Engineer: The starting design is a nanobody against the chaperonin-like RbcX protein from grasses (Poaceae).

Target sequence: MECSVVLPLQGAGVVGTRPRGGGPVQAFWRADRRRRRLASAVAPARCSKMYVPGFGEGSPERKAATNLQHFFNYVAVRVVLSQLESYNREAYYELKEFVSRTSLNDAEIFCKKLIRESPRLKGLAMRILEVRSAYVKSDFEWDNLKKLSFKMVDDANTKLMRDYVLEVSHIED

Starting nanobody: QVQLVESGGGLVQPGRSLRLSCAASGYTIEFLTVAWYRQAPGKQRELVASIGRFGNTKYADSVKGRFTISRDNGKNTVYLQMNSLKPEDTAVYYCNVKLGNYWGQGTQVTVSS

Modelled complex:
Amino acid sequence: MECSVVLPLQGAGVVGTRPRGGGPVQAFWRADRRRRRLASAVAPARCSKMYVPGFGEGSPERKAATNLQHFFNYVAVRVVLSQLESYNREAYYELKEFVSRTSLNDAEIFCKKLIRESPRLKGLAMRILEVRSAYVKSDFEWDNLKKLSFKMVDDANTKLMRDYVLEVSHIED
Amino acid sequence: QVQLVESGGGLVQPGRSLRLSCAASGYTIEFLTVAWYRQAPGKQRELVASIGRFGNTKYADSVKGRFTISRDNGKNTVYLQMNSLKPEDTAVYYCNVKLGNYWGQGTQVTVSS
Repeated sequence: MECSVVLPLQGAGVVGTRPRGGGPVQAFWRADRRRRRLASAVAPARCSKMYVPGFGEGSPERKAATNLQHFFNYVAVRVVLSQLESYNREAYYELKEFVSRTSLNDAEIFCKKLIRESPRLKGLAMRILEVRSAYVKSDFEWDNLKKLSFKMVDDANTKLMRDYVLEVSHIED
Repeated sequence: QVQLVESGGGLVQPGRSLRLSCAASGYTIEFLTVAWYRQAPGKQRELVASIGRFGNTKYADSVKGRFTISRDNGKNTVYLQMNSLKPEDTAVYYCNVKLGNYWGQGTQVTVSS
């Protein structure tokens, strides 16, 4: 269980990982590599050390979702700032000052610091959490992200193949 | 707090055009879905068009090909270009920001000969 790693979905032909050491092995570590010479065993079972939450080897899906979470938080901060600019300029400048010295790159670190900064900023942090939740559930158009992703892959594939064809067709004898 | 101000409505003859504007204040719409709805007398409010963050648009079947929704994030404003107007387009047109469910006061469009 803890050692099985199968690449989830590889529509593309994937080059197998080559074992190293006295026995064949995948790119990991570590473990007894001789077992991998069995006629029946495969896969760079480099698999053995599933790492919990730091996701050192974490799933690509989790990394993509984490980047979206950072974006949703950024939107929420922008929305809250725009409301404060209109409604409560003292709070606006306080939050704006905090944003100027605190990175938005990691949403959870940002919100963790914001909650602890002052009673007013704690209240704004709660508002940001509320807004980002509503944005994810009700405003963000997930179908468009899907369509964009399909198009980006198709366009990139087309460009790659076209560039290659041009490259080889300019080769003269 | 949040204000959505519609403008550009009026009385026009069939076949003519109008451009509606929805200016938002107290709320940035840059990342948000904004929509136009309309309500004719005695009828339920219906979606006319919407536009999302990615510029993706959606239209009611009755207005496809005639109406175009667009946004100018720099002006925090959304537009509805209405071409080839018909008497059936007569209604009060409302701007809506989906996040938070904010509505403007509406602008009257009347298409009559």

How does it sit?

Analyst: All structures and outcomes here are computed, and none is measured. Numbering is sequential along each chain, with no antibody scheme. The binder's CDR1, including Y27 through T33, lies against a helical surface formed by target residues F71 to Q83 and Y135 to D139. CDR3 reaches the latter stretch through K98 and L99. In CDR2, R53 touches target F71, F54 meets F140 and L148, and N56 hydrogen-bonds to E141 and N144.

Engineer: Take L99M. That CDR3 leucine rests on target A134, Y135 and D139. What does methionine do?

Analyst: It is computed to be strongly unfavorable, and no reliable pose emerges. Methionine is also hydrophobic, but it is longer and more flexible, so leucine's branched shape may matter here.

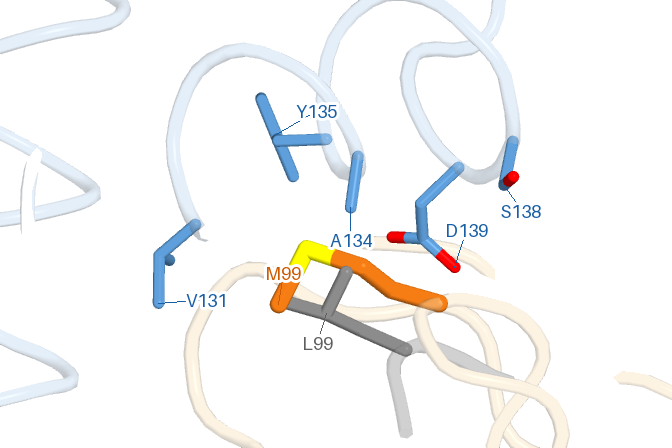
L99M beside target V131, A134, Y135 and D139, with the old side chain gray, the new one orange and target residues blue. Here and below, any dashes link polar atoms that lie close in one sampled model; the text follows the consensus of the predictions, so the two can differ.

Engineer: T33 in CDR1 hydrogen-bonds to target D139 through both backbone and side chain. What about T33P?

Analyst: This candidate is computed to be highly unfavorable, with no dependable placement. Proline has neither a backbone NH nor a hydroxyl and restricts the chain, which probably disrupts the pairing with D139.

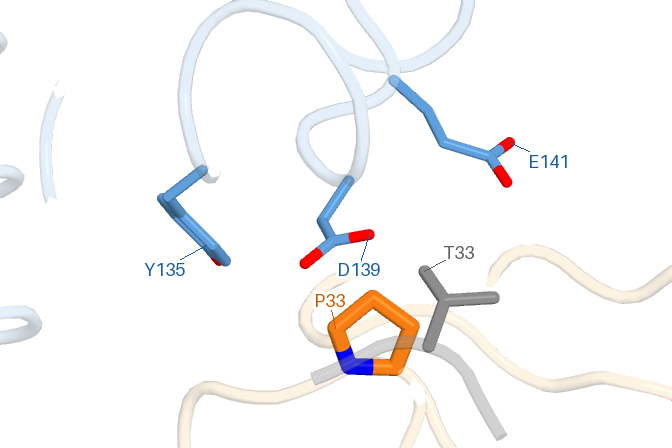
T33P with target Y135, D139 and E141.

Engineer: Suppose G26Q and L99W go in together. G26 grazes target S82, Q83 and S86, while L99 covers A134, Y135 and D139.

Analyst: The pair is computed to be very unfavorable, and the binding mode becomes uncertain. Tryptophan may be too bulky for the leucine's spot, but glutamine could also disturb the start of CDR1.

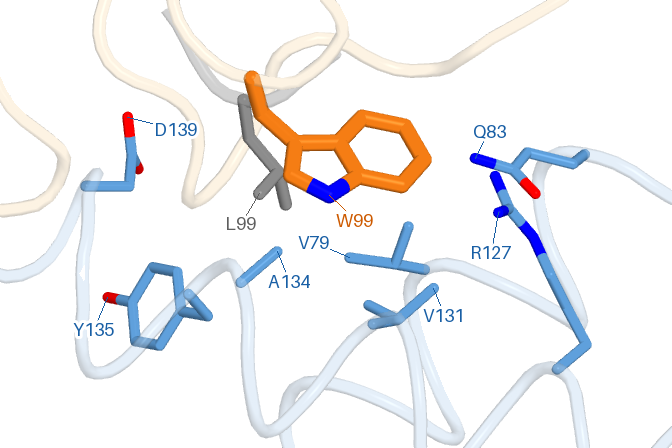
L99W with target V131, A134, Y135 and D139.

Engineer: And T28Q? This CDR1 threonine sits against target V79 and S82, its backbone hydrogen-bonded to S82.

Analyst: Glutamine is computed to be unfavorable by a wide margin, leaving no trustworthy pose. With the backbone so near the helix, there may be room only for a small side chain.

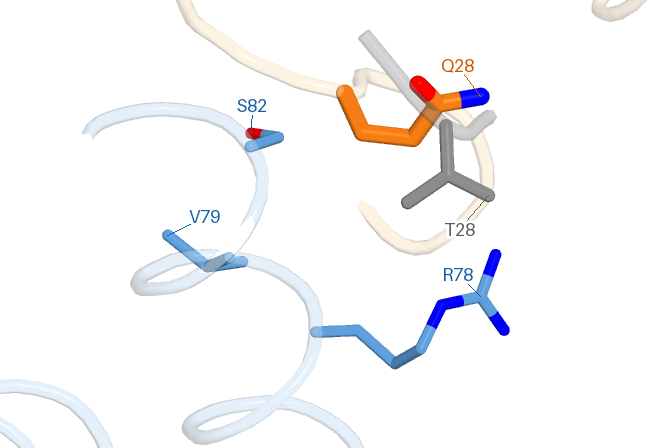
T28Q with target R78, V79 and S82.

Engineer: E30 in CDR1 forms a salt bridge with target R78. How does E30W fare?

Analyst: It is computed to be sharply unfavorable, and the complex is poorly defined. Tryptophan can stack on arginine, but that apparently cannot replace the charge pairing.

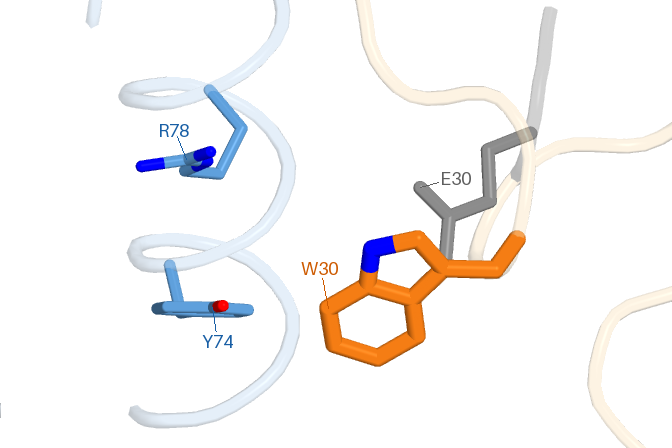
E30W with target Y74 and R78.

Engineer: L32, also in CDR1, leans on target Y135. What happens with L32Y?

Analyst: That mutation is computed to be heavily unfavorable. No convincing pose results, perhaps because a rigid ring with a hydroxyl fits poorly in the space beside Y135.

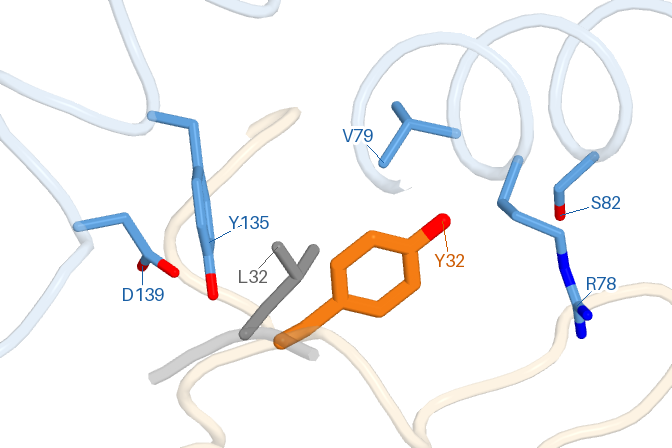
L32Y with target V79, Y135 and D139.

Engineer: Back at the leucine on target A134, Y135 and D139, what about L99P?

Analyst: Proline is computed to be very unfavorable, without a settled pose. It shortens the hydrophobic reach and constrains CDR3, and either could undo the packing.

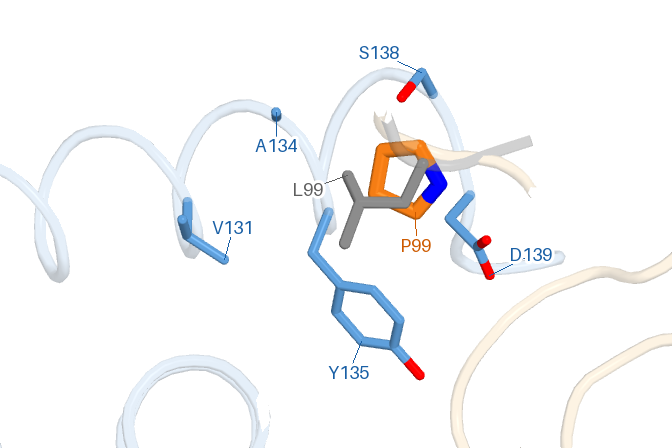
L99P overlaid on the earlier design's pose, with target A134, Y135 and D139.

Engineer: How does L32M change the leucine's contact with target Y135?

Analyst: It is computed to be unfavorable, though less so than tyrosine. Methionine still touches Y135, so the contacts don't explain the drop. A flexible chain may fit more easily than a ring, yet less snugly than leucine.

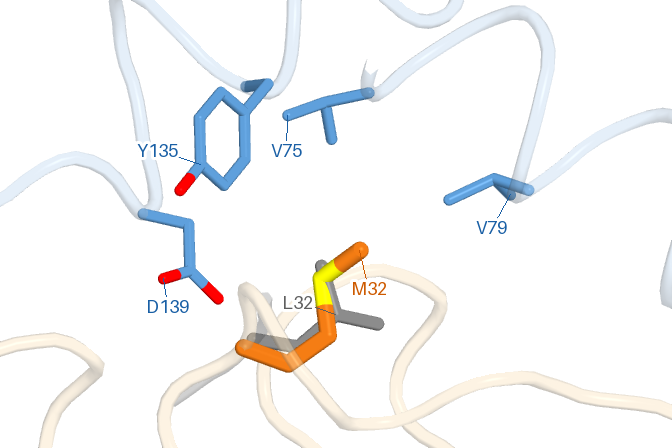
L32M with target V75, V79 and Y135.

Engineer: K98 in CDR3 lies against target S138 and hydrogen-bonds to its backbone. What does K98L give?

Analyst: The change is computed to be strongly unfavorable, and the nanobody has no clear position. Leucine's side chain cannot donate a hydrogen bond, and losing a positive charge near target D139 may add to the cost.

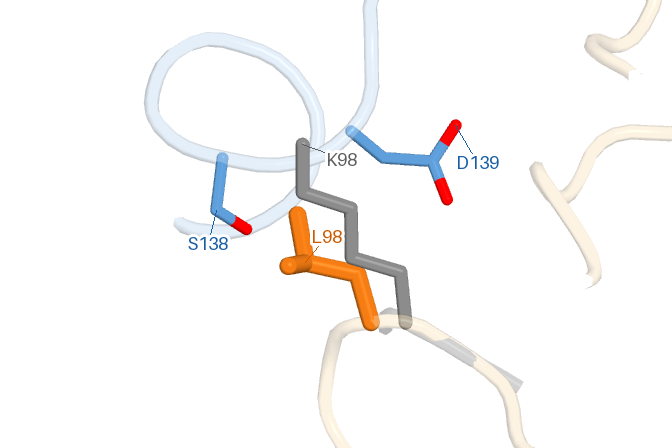
K98L overlaid on the earlier design's pose, with target S138 and D139.

Engineer: Consider F31Y with T33R. F31 in CDR1 nestles among target F71, Y74, V75 and R78, with a backbone hydrogen bond to Y135. T33 bonds to D139.

Analyst: Together they are computed to be unfavorable. Y31 keeps the phenylalanine's contacts except R78. R33 keeps the backbone bond to D139 and gains a salt bridge with E141, but loses threonine's other bonds. Binder Q1 adds a backbone bond to target S86. The gains seem not to cover the losses, though this candidate cannot separate the mutations.

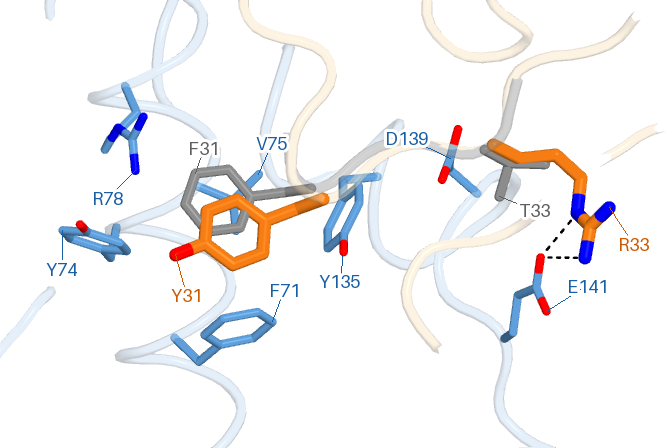
F31Y and T33R with target F71, Y74, R78, D139 and E141.

Engineer: What if F31S replaces that ring among target F71, Y74, V75 and R78?

Analyst: Serine is computed to be severely unfavorable, and no credible pose remains. A small polar group would leave this largely hydrophobic patch uncovered.

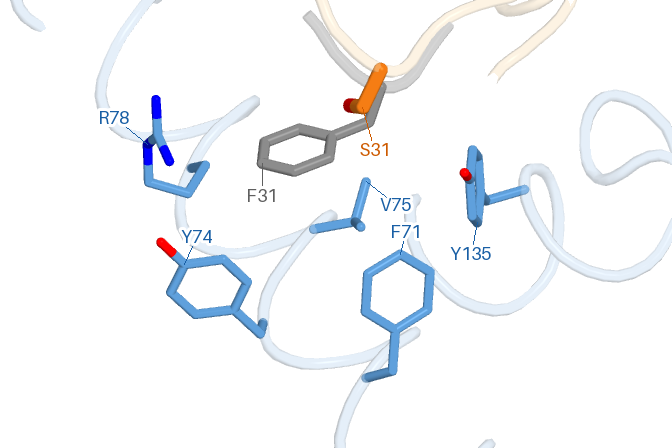
F31S overlaid on the earlier design's pose, with target F71, Y74, V75 and R78.

Engineer: And F31Y alone, in that same patch?

Analyst: By itself it is computed to be unfavorable, so it could account for the decline seen with T33R. The ring again loses target R78, while binder T28 picks up R78 and L32 reaches V79. The added hydroxyl may shift how the loop sits.

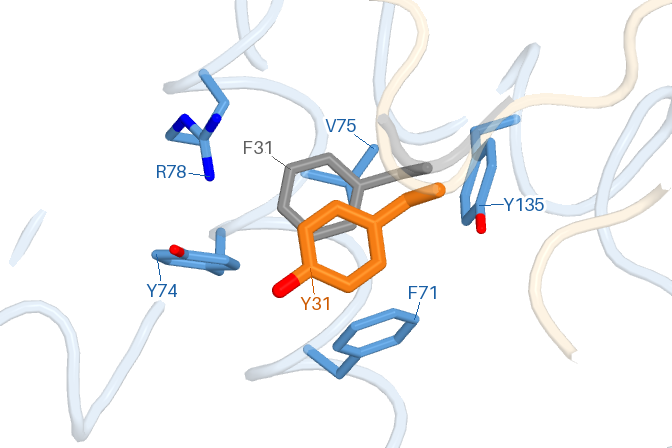
F31Y with target F71, Y74, V75, R78 and Y135.

Engineer: Now G26D with N56K. The glycine skims target S82, Q83 and S86, and the CDR2 asparagine hydrogen-bonds to E141 and N144.

Analyst: This combination is computed to be unfavorable. D26 bonds to target S86, binder T28 and L32 gain R78 and V79, and R53 makes a backbone bond to E141. K56 still touches N144, but loses asparagine's hydrogen bonds and sits near target K147. Repulsion between the lysines is plausible, though neither mutation is isolated.

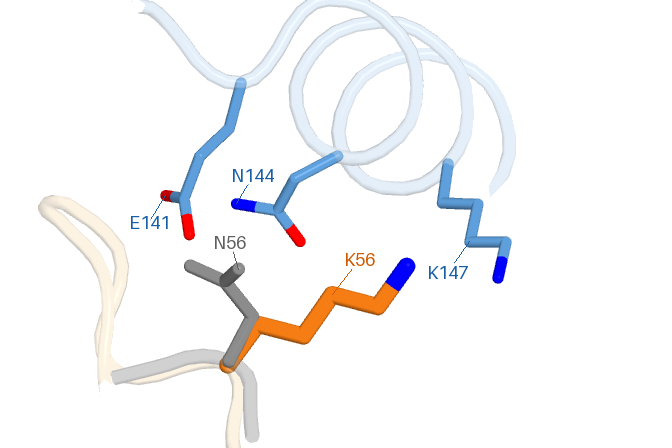
N56K with target E141, N144 and K147.

Engineer: What about T28I with Y102W? T28 lies on target V79 and S82, and Y102 in CDR3 only brushes Q83.

Analyst: They are computed to be very unfavorable, with no reliable arrangement. Like glutamine, isoleucine is larger than threonine and lacks its hydroxyl, which may explain both results. The tryptophan could also contribute.

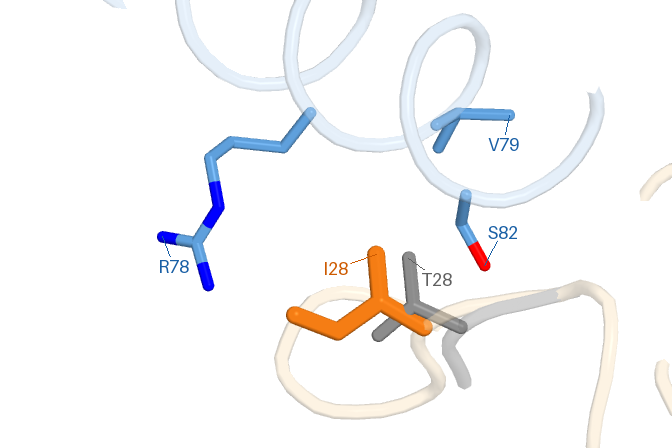
T28I with target R78, V79 and S82.

Engineer: Y27 in CDR1 rests against target V79 and Q83. How does Y27T do?

Analyst: Threonine is computed to be favorable, and this candidate becomes the current lead. T27 gives up V79 but stays against Q83 and now hydrogen-bonds to it. The backbones of binder Q1 and V2 also bond to target Y87. A small polar side chain probably suits Q83 and may let the N-terminus settle closer.

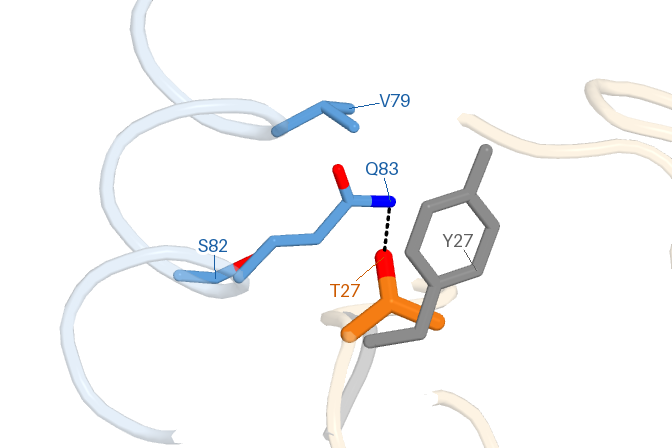
Y27T with target V79, S82 and Q83, the old binder overlaid on the new pose.

Engineer: On that lead, take T33I with R53G. T33 hydrogen-bonds to target D139, and R53 in CDR2 touches F71.

Analyst: The pair is computed to be favorable and joins Y27T in the current lead. I33 retains the backbone bond to D139 and packs against it, while G53 only grazes E141. Binder F54 now meets target F71, N56 lies against E141, and L99 loses D139. Removing arginine may make room for F54, and threonine's hydroxyl appears dispensable in this setting, but neither mutation can claim the gain alone.

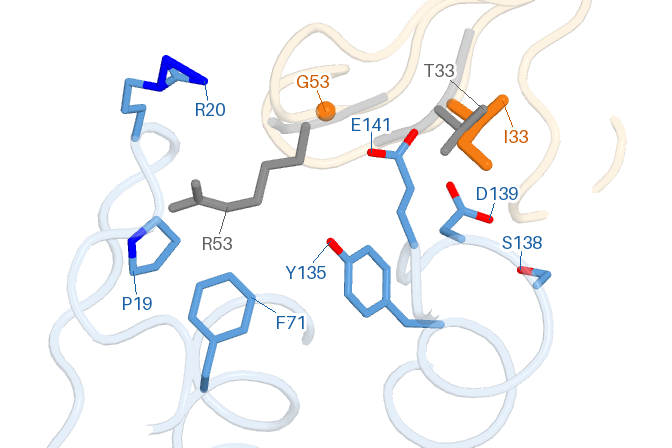
T33I and R53G with target F71, Y135, D139 and E141.

Engineer: In the current lead, F31 contacts target Y74, V75, R78 and Y135 and keeps its backbone bond to Y135. What does F31P do?

Analyst: Proline is computed to be strongly unfavorable, and the pose is no longer dependable. It removes the aromatic ring and the backbone NH, likely harming both packing and hydrogen bonding.

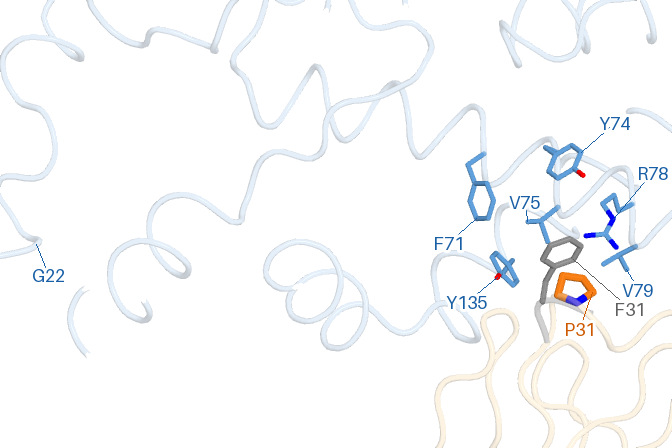
F31P with target Y74, V75, R78 and Y135.

Engineer: And F31L with L99V? F31 occupies that same patch, and L99 now rests on target A134 and Y135.

Analyst: This candidate is computed to be highly unfavorable, with no well-defined complex. Both side chains stay hydrophobic but shrink, so either or both may fall short of the target surface.

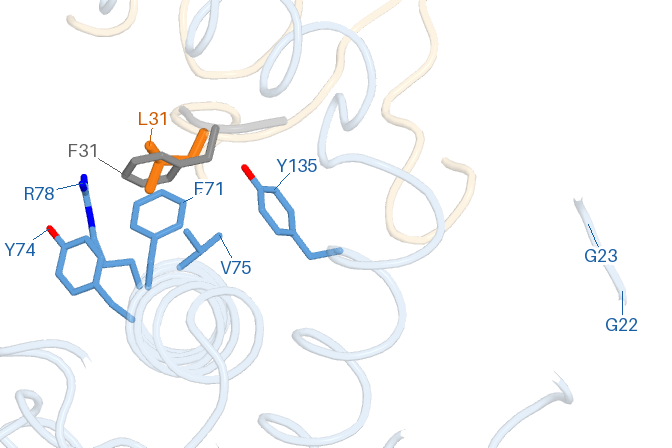
F31L with target Y74, V75, R78 and Y135.

Engineer: Which design comes out best overall?

Analyst: The one carrying Y27T, T33I and R53G. It is computed to be far more favorable than the start, and its interface is predicted with confidence.

Final nanobody: QVQLVESGGGLVQPGRSLRLSCAASGTTIEFLIVAWYRQAPGKQRELVASIGGFGNTKYADSVKGRFTISRDNGKNTVYLQMNSLKPEDTAVYYCNVKLGNYWGQGTQVTVSS

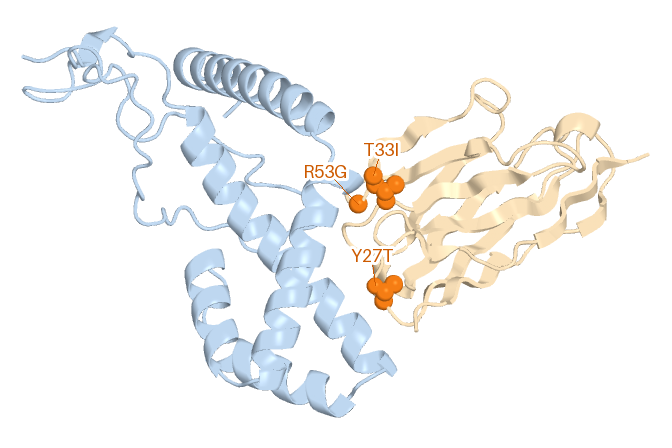
The whole final complex, with the target pale blue, the binder pale orange and side chains that differ from the start as orange spheres.

Engineer: So what does this target want from a binder?

Analyst: The predictions favor an interface centered on CDR1. That means phenylalanine at 31 against target Y74, V75, R78 and Y135, an acidic E30 opposite R78, and small polar threonines at 27 and 28 for Q83 and S82. They favor leucines at 32 and 99 around Y135, and lysine at 98 bonding to the S138 backbone. Position 33 appears to need its backbone bond to D139, and isoleucine there is favored together with glycine at 53, with F54 resting on target F71.

The predictions argue against proline at 31, 33 or 99, larger side chains at 28, and hydrophobic replacements for E30 or K98. Lysine at 56 near target K147 is suspect, though never tried alone. At 31, 32 and 99, exact shape seems to matter, since even similar side chains are computed to be unfavorable.